The nanobody covers a mostly helical surface of coiled-coil-helix-coiled-coil-helix domain-containing protein 7 from Nothobranchiidae. One helix offers acidic and polar side chains beside a glycine, while another presents aromatic rings among lysines and arginines.

Target sequence: MDKNSMKARNQDINPCLEEGDASQKCLDSYNYDKSLCSAYFQRYKDCRKYWHNVMVQRRRDGVRPNMPSAAERLEMLEAIGGKPY

Starting nanobody: EVQLVESGGGVVQPGGSLRLSCAASGSISNIDFMYWYRQAAGIERELIAWIDDEEFIYYVDSVKGRFTISRDNSENTMYLQMNSLRAEDTGLYYCAAERLRNGRFINYWGQGTLVTVSS

The two are predicted to dock like this:
Amino acid sequence: MDKNSMKARNQDINPCLEEGDASQKCLDSYNYDKSLCSAYFQRYKDCRKYWHNVMVQRRRDGVRPNMPSAAERLEMLEAIGGKPY
Amino acid sequence: EVQLVESGGGVVQPGGSLRLSCAASGSISNIDFMYWYRQAAGIERELIAWIDDEEFIYYVDSVKGRFTISRDNSENTMYLQMNSLRAEDTGLYYCAAERLRNGRFINYWGQGTLVTVSS
């Protein structure tokens, strides 16, 4: 299996890797400002809600794959002015 | 539609260990987040740890390094391994779950299991 193919597949399957990593990185440190870590966690949850809704609508519309590819998601976010989370 | 049942609580001496279980009535592979909360008498229920379906884990500072959360999808069960227990860990321990459906996180709660740390 090609290394680049596995990397792309992970990004294509999990649209919130960046947000999850940011939340975990904050939480793994004994960061004095715990309120910032709560904000990262909320952003992660909001990301999951957003792409879940996109996936559900695509499934209803018969669009495959139900979860947009990493490239497609970037285009969609640019079209709406950036991350809504 | 998801029912959660905690078990494994009991009486233990300071420095001891307990392992809590949270068994789900269905597959936990469709559950986005699972949580442990605890509630001491006269205090609001507090989050102490969570684990999601994407390998992310959180602990509050007061339990970090002493407690370990895990989940086993084949047994449809979440666990909390509690080591180096202290008197202040005494309380009713709840598991909770969140499942994302129709744009909303739907919450499920267990009934709780009592942990008493006393000498």

Numbering runs sequentially along each chain, without an antibody scheme. All structures and binding effects here are computed, and experiments would be needed to confirm them. Each variant is made from the working design, the best one so far, and compared with it.

## Variant 1: E98Y/L100F

With E98Y/L100F in CDR3, predicted affinity falls sharply. In the starting binder, Glu98 forms a salt bridge with target Lys45, and Leu100 rests against target Lys49 and His52. The variant cannot be placed reliably. Losing the charge pair or crowding the interface with two rings could each be responsible.

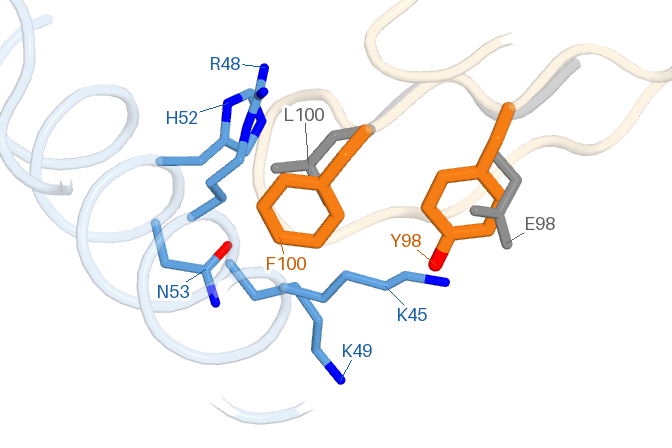
E98Y/L100F overlaid on the earlier pose, with old side chains gray, new ones orange, and target residues, including Lys45, Lys49 and His52, blue. The close-ups each come from a single predicted structure, whose polar contacts are dashed; the text counts only contacts that most of the models share.

## Variant 2: D32S/F56L

D32S/F56L is predicted to weaken binding. The binder's Asp32, in CDR1, pairs with target Arg48, while its Phe56, in CDR2, lies across target Gly20, Asp21, Gln24 and Tyr44. Serine lacks the charge and leucine the flat face, but without a dependable pose, either explanation is tentative.

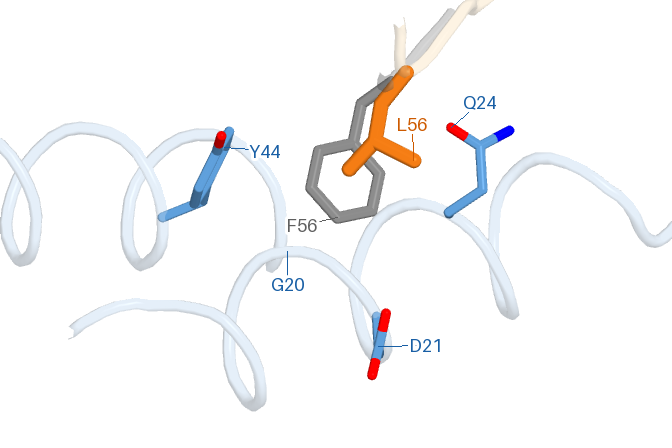
F56L on the earlier pose, beside target Gly20, Asp21, Gln24 and Tyr44.

## Variant 3: D32Q/F56Y

Computed binding goes up with D32Q/F56Y. Binder Gln32 gives up the salt bridge and only grazes target Arg48. Binder Tyr56 keeps a ring against target Gly20, Gln24 and Tyr44, and adds hydrogen bonds to the side chain and backbone of target Asp21. These bonds plausibly outweigh the lost charge pair, though the two effects are not separated. Both edits enter the working design.

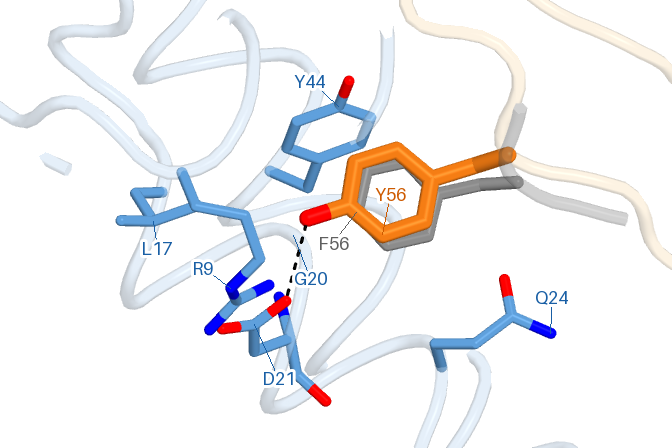
F56Y among target Gly20, Asp21, Gln24 and Tyr44.

## Variant 4: D52E/L100D

Predicted binding is greatly reduced by D52E/L100D. The binder's Asp52, in CDR2, hydrogen-bonds to target Tyr44 and pairs with target Arg48. No trustworthy pose emerges for the variant. Glutamate may be too long for that arrangement, and aspartate at binder position 100 removes a nonpolar surface that covered target Lys49 and His52.

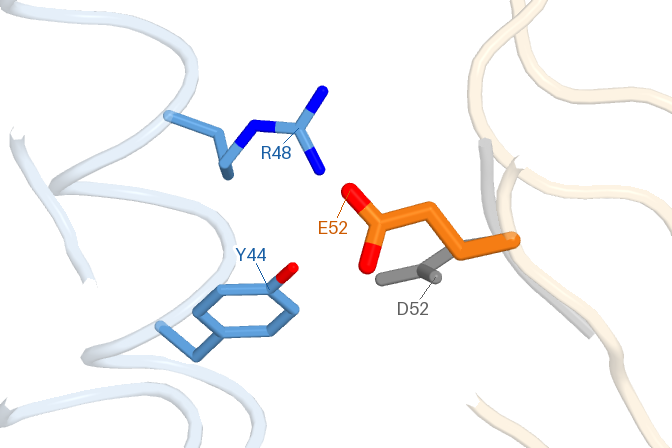
D52E on the earlier pose, near target Tyr44 and Arg48.

## Variant 5: D53G/L100F

Under D53G/L100F, computed binding goes down steeply. Glycine removes the salt bridge from binder Asp53 to target Arg48 and may loosen CDR2, while phenylalanine may fit poorly against target Lys49 and His52. The new contacts are uncertain. L100F now appears in two large losses, which makes it suspect without isolating it.

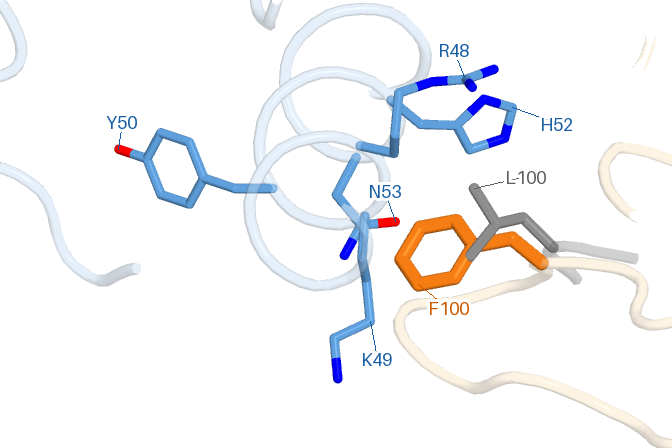
L100F on the earlier pose, near target Arg48, Lys49 and His52.

## Variant 6: I57N/G103Y

Predicted affinity rises with I57N/G103Y. Binder residue 57, in CDR2, bonds to target Gln24 through its backbone, and asparagine preserves this. In CDR3, Gly103 only brushes target Lys49 and Asn53, whereas Tyr103 settles against that asparagine. The added packing is a likely benefit, although Asn57 may contribute. Elsewhere, binder Asp52 loses its salt bridge to target Arg48, and binder Glu55 approaches the like-charged target Asp21. Both edits are carried forward.

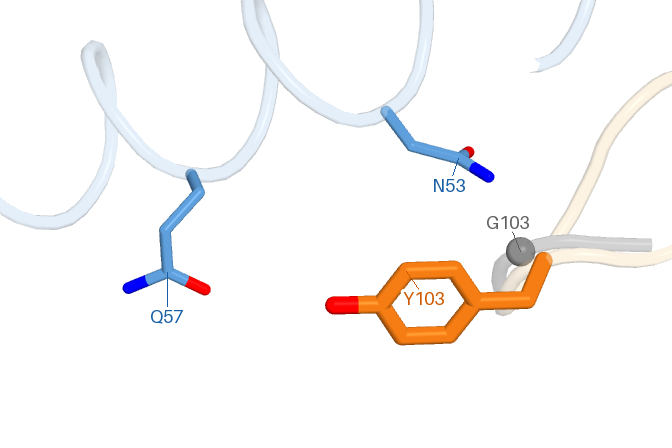
G103Y beside target Asn53 and Gln57.

## Variant 7: Y56S

Y56S alone is predicted to weaken binding severely. Serine keeps a hydroxyl but has no ring to cover target Gly20, Gln24 and Tyr44, and it is probably too short to reproduce the bonds to target Asp21. The binder no longer docks convincingly. A glycine leaves room on a helix surface, which a broad ring seems well suited to fill.

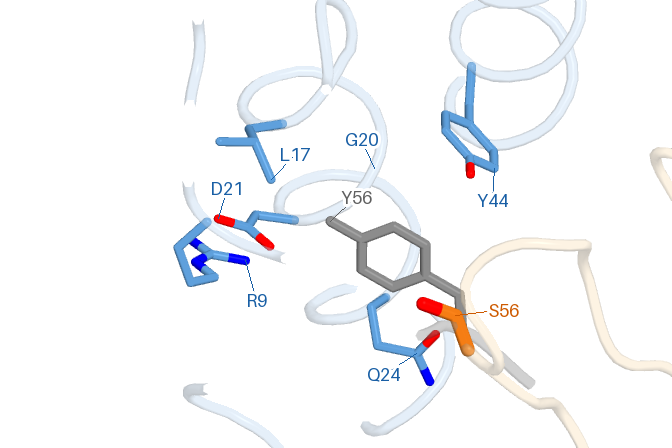
Y56S on the earlier pose, with target Gly20, Asp21, Gln24 and Tyr44.

## Variant 8: E54L/Y103F

Computed binding goes down with E54L/Y103F. In CDR2, Glu54 forms a salt bridge with target Arg48, which Leu54 exchanges for packing against target Ala8, Asn14 and Arg48. Binder Phe103 still lies against target Asn53. Although binder Asp52 regains its bridge to the arginine and binder Glu55 leaves target Asp21, these shifts do not compensate. The charge at position 54 may be the larger loss, but the missing hydroxyl at 103 could also matter.

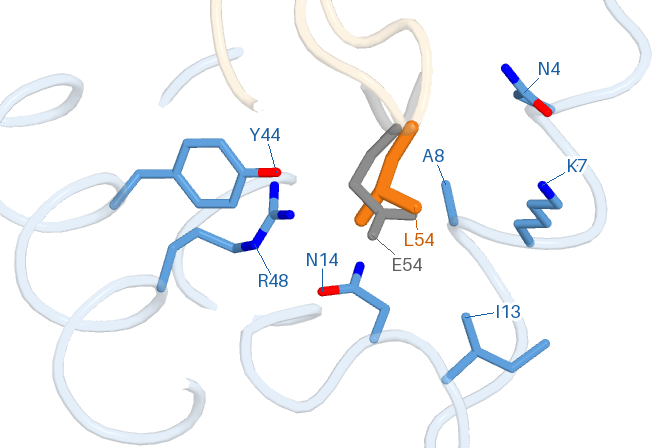
E54L among target Ala8, Asn14, Tyr44 and Arg48.

## Variant 9: D52N

D52N leaves predicted binding essentially unchanged. Binder Asn52 keeps the hydrogen bond to target Tyr44, and binder Glu54 gains one to the same tyrosine. Binder Glu55 trades one acidic neighbour, target Asp21, for another, target Asp2. The charge at position 52 seems dispensable, consistent with its salt bridge already being absent. The working design retains Asp52.

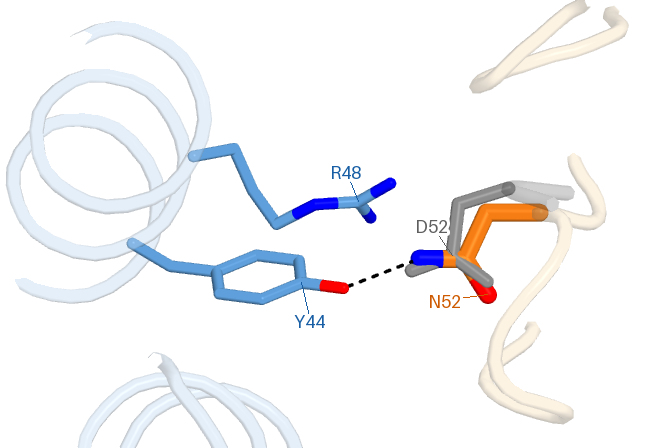
D52N beside target Tyr44 and Arg48.

## Variant 10: Y56L/L100Y

Y56L/L100Y brings a large fall in predicted affinity. Binder Leu56 has neither the ring nor the hydroxyl that engaged the patch around target Asp21, and binder Tyr100 adds bulk where leucine met target Lys49 and His52. Either could disturb the fit, and the modelled pose is too uncertain to distinguish them.

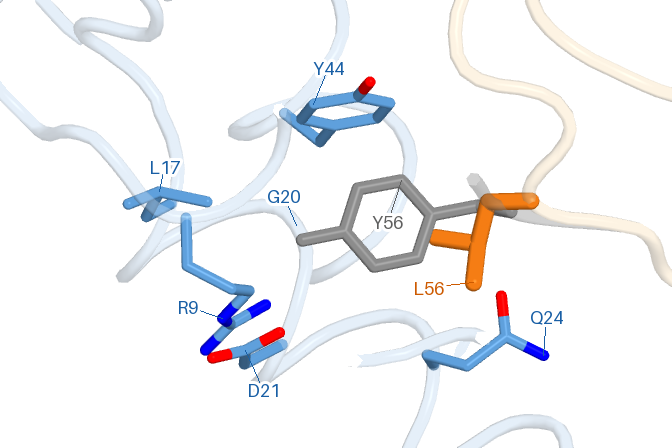
Y56L on the earlier pose, near target Gly20, Asp21, Gln24 and Tyr44.

## Variant 11: Y56D/N57S

With Y56D/N57S, predicted binding is strongly reduced. The binder adopts a different pose, in which neither edited residue holds a consistent contact. The ring packing and the hydrogen bonds to target Asp21 and Gln24 disappear. Binder Asp56 would also put negative charge near target Asp21, which may disfavor the original orientation.

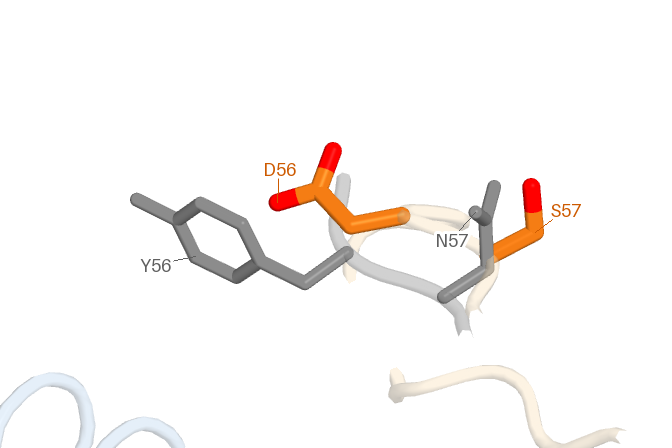
Y56D/N57S with the old binder laid onto the new pose and no target residue near enough to draw.

## Variant 12: F33E/E55Q

Computed binding goes far down with F33E/E55Q. The binder's Phe33, in CDR1, nestles against target Phe41, Tyr44 and Lys45, while its Glu55, in CDR2, pairs with target Arg9 despite lying near target Asp21. No reliable complex results. A carboxylate probably suits the aromatic patch poorly, and glutamine sacrifices a salt bridge even as it removes a possible repulsion.

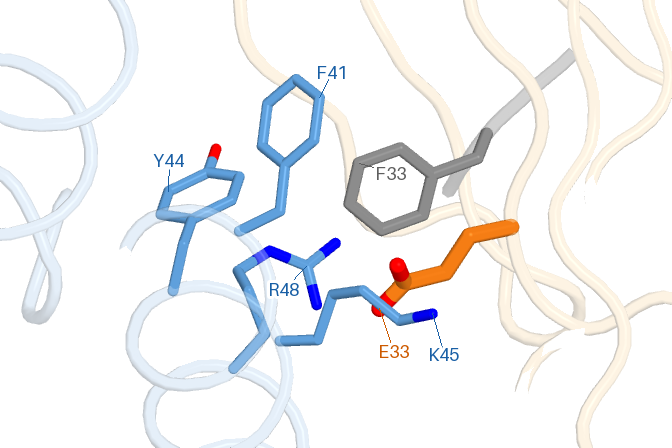
F33E with target Phe41, Tyr44, Lys45 and Arg48.

## Variant 13: F33W

Predicted affinity falls steeply with F33W. Binder Trp33 still meets target Tyr44 and Lys45 and reaches Arg48, but it loses target Phe41. Binder Asp52 also recovers its salt bridge to that arginine. The contact changes are modest for so large an effect, but they suggest that this site needs the size and shape of phenylalanine.

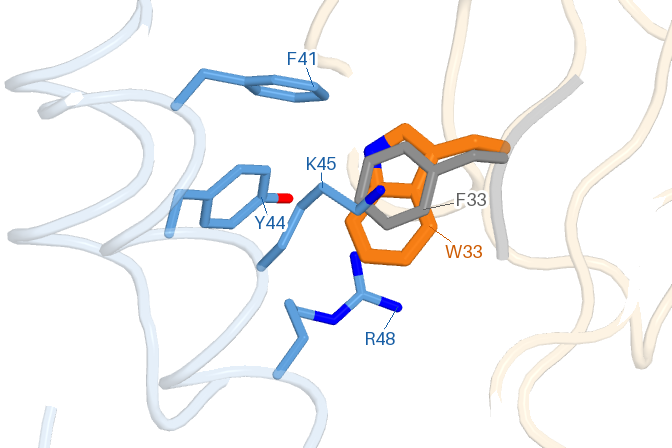
F33W among target Phe41, Tyr44, Lys45 and Arg48.

## Variant 14: Y56N/L100V

Y56N/L100V is predicted to weaken binding greatly. Binder Asn56 can form hydrogen bonds but offers little surface to target Gly20 and Tyr44, and the shorter Val100 may not reach target Lys49 and His52. No clear pose is available to check this, though Y56S suggests that losing the ring could suffice.

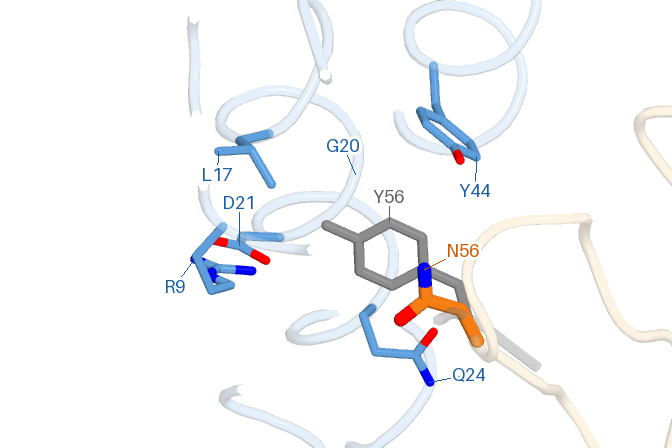
Y56N on the earlier pose, beside target Gly20, Asp21, Gln24 and Tyr44.

## Variant 15: D52T

Predicted binding is improved by D52T. Binder Thr52 loses the hydrogen bond to target Tyr44 and only skims that ring and target Phe41. Binder Glu54 takes over the bond, binder Leu100 gains contact with target Arg48, and binder Glu55 moves clear of target Asp21. D52N produces two of these shifts without a gain, so the advantage may lie in the extra packing or in keeping Glu55 away from target Asp2 as well. Thr52 joins the working design.

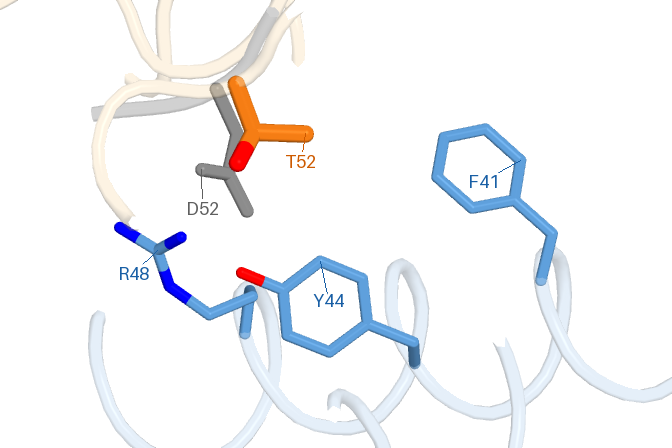
D52T near target Phe41, Tyr44 and Arg48.

## Variant 16: F33E/Y56N

With F33E/Y56N, computed binding goes down sharply. Two binder rings that meet target Tyr44 give way to polar side chains, and the complex cannot be modelled with confidence. The likely cause is lost packing on both helices, around target Phe41 and Gly20.

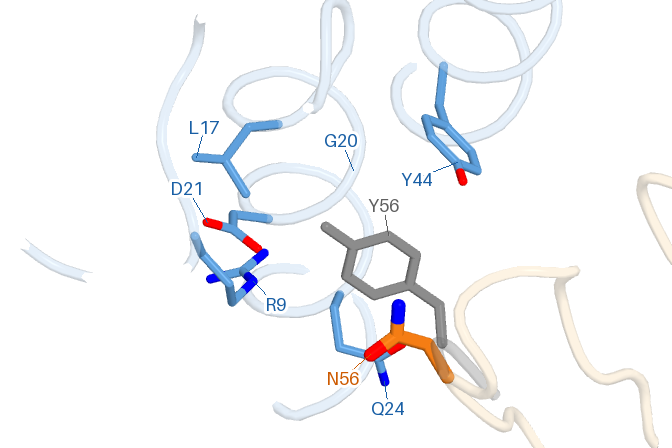
Y56N on the earlier pose, with target Gly20, Asp21, Gln24 and Tyr44.

## The resulting design and what the target wants

Variant 15 is the best overall. It carries D32Q/D52T/F56Y/I57N/G103Y, its interface is confidently modelled, and its predicted binding is far stronger than that of the start.

Final nanobody: EVQLVESGGGVVQPGGSLRLSCAASGSISNIQFMYWYRQAAGIERELIAWITDEEYNYYVDSVKGRFTISRDNSENTMYLQMNSLRAEDTGLYYCAAERLRNYRFINYWGQGTLVTVSS

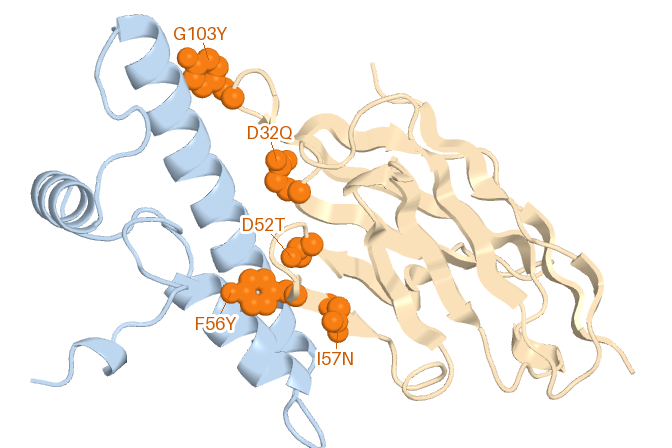
The final complex, with the target pale blue, the binder pale orange, and side chains that differ from the start as orange spheres.

The predictions favor two aromatic anchors on the binder: phenylalanine at 33 against target Phe41, Tyr44 and Lys45, and tyrosine at 56, covering target Gly20 and bonding to Asp21. Single edits support both, along with threonine over aspartate at 52.

The remaining preferences rest on paired edits and modelled contacts. Acidic binder residues suit the basic helix, with Asp53 and Glu54 at target Arg48, and Glu98 at target Lys45. Binder Leu100 fits against target Arg48, Lys49 and His52, while binder Tyr103 extends the interface to target Asn53, Val56 and Gln57. The binder's Trp50, Tyr58 and Phe105 add packing but are untested.

The predictions argue against shrinking the ring at binder position 56, enlarging or charging the one at 33, and removing the acids at 53, 54 or 98. Replacing Leu100 also looks risky, since every variant that does so loses heavily in computed binding, although none changes it alone.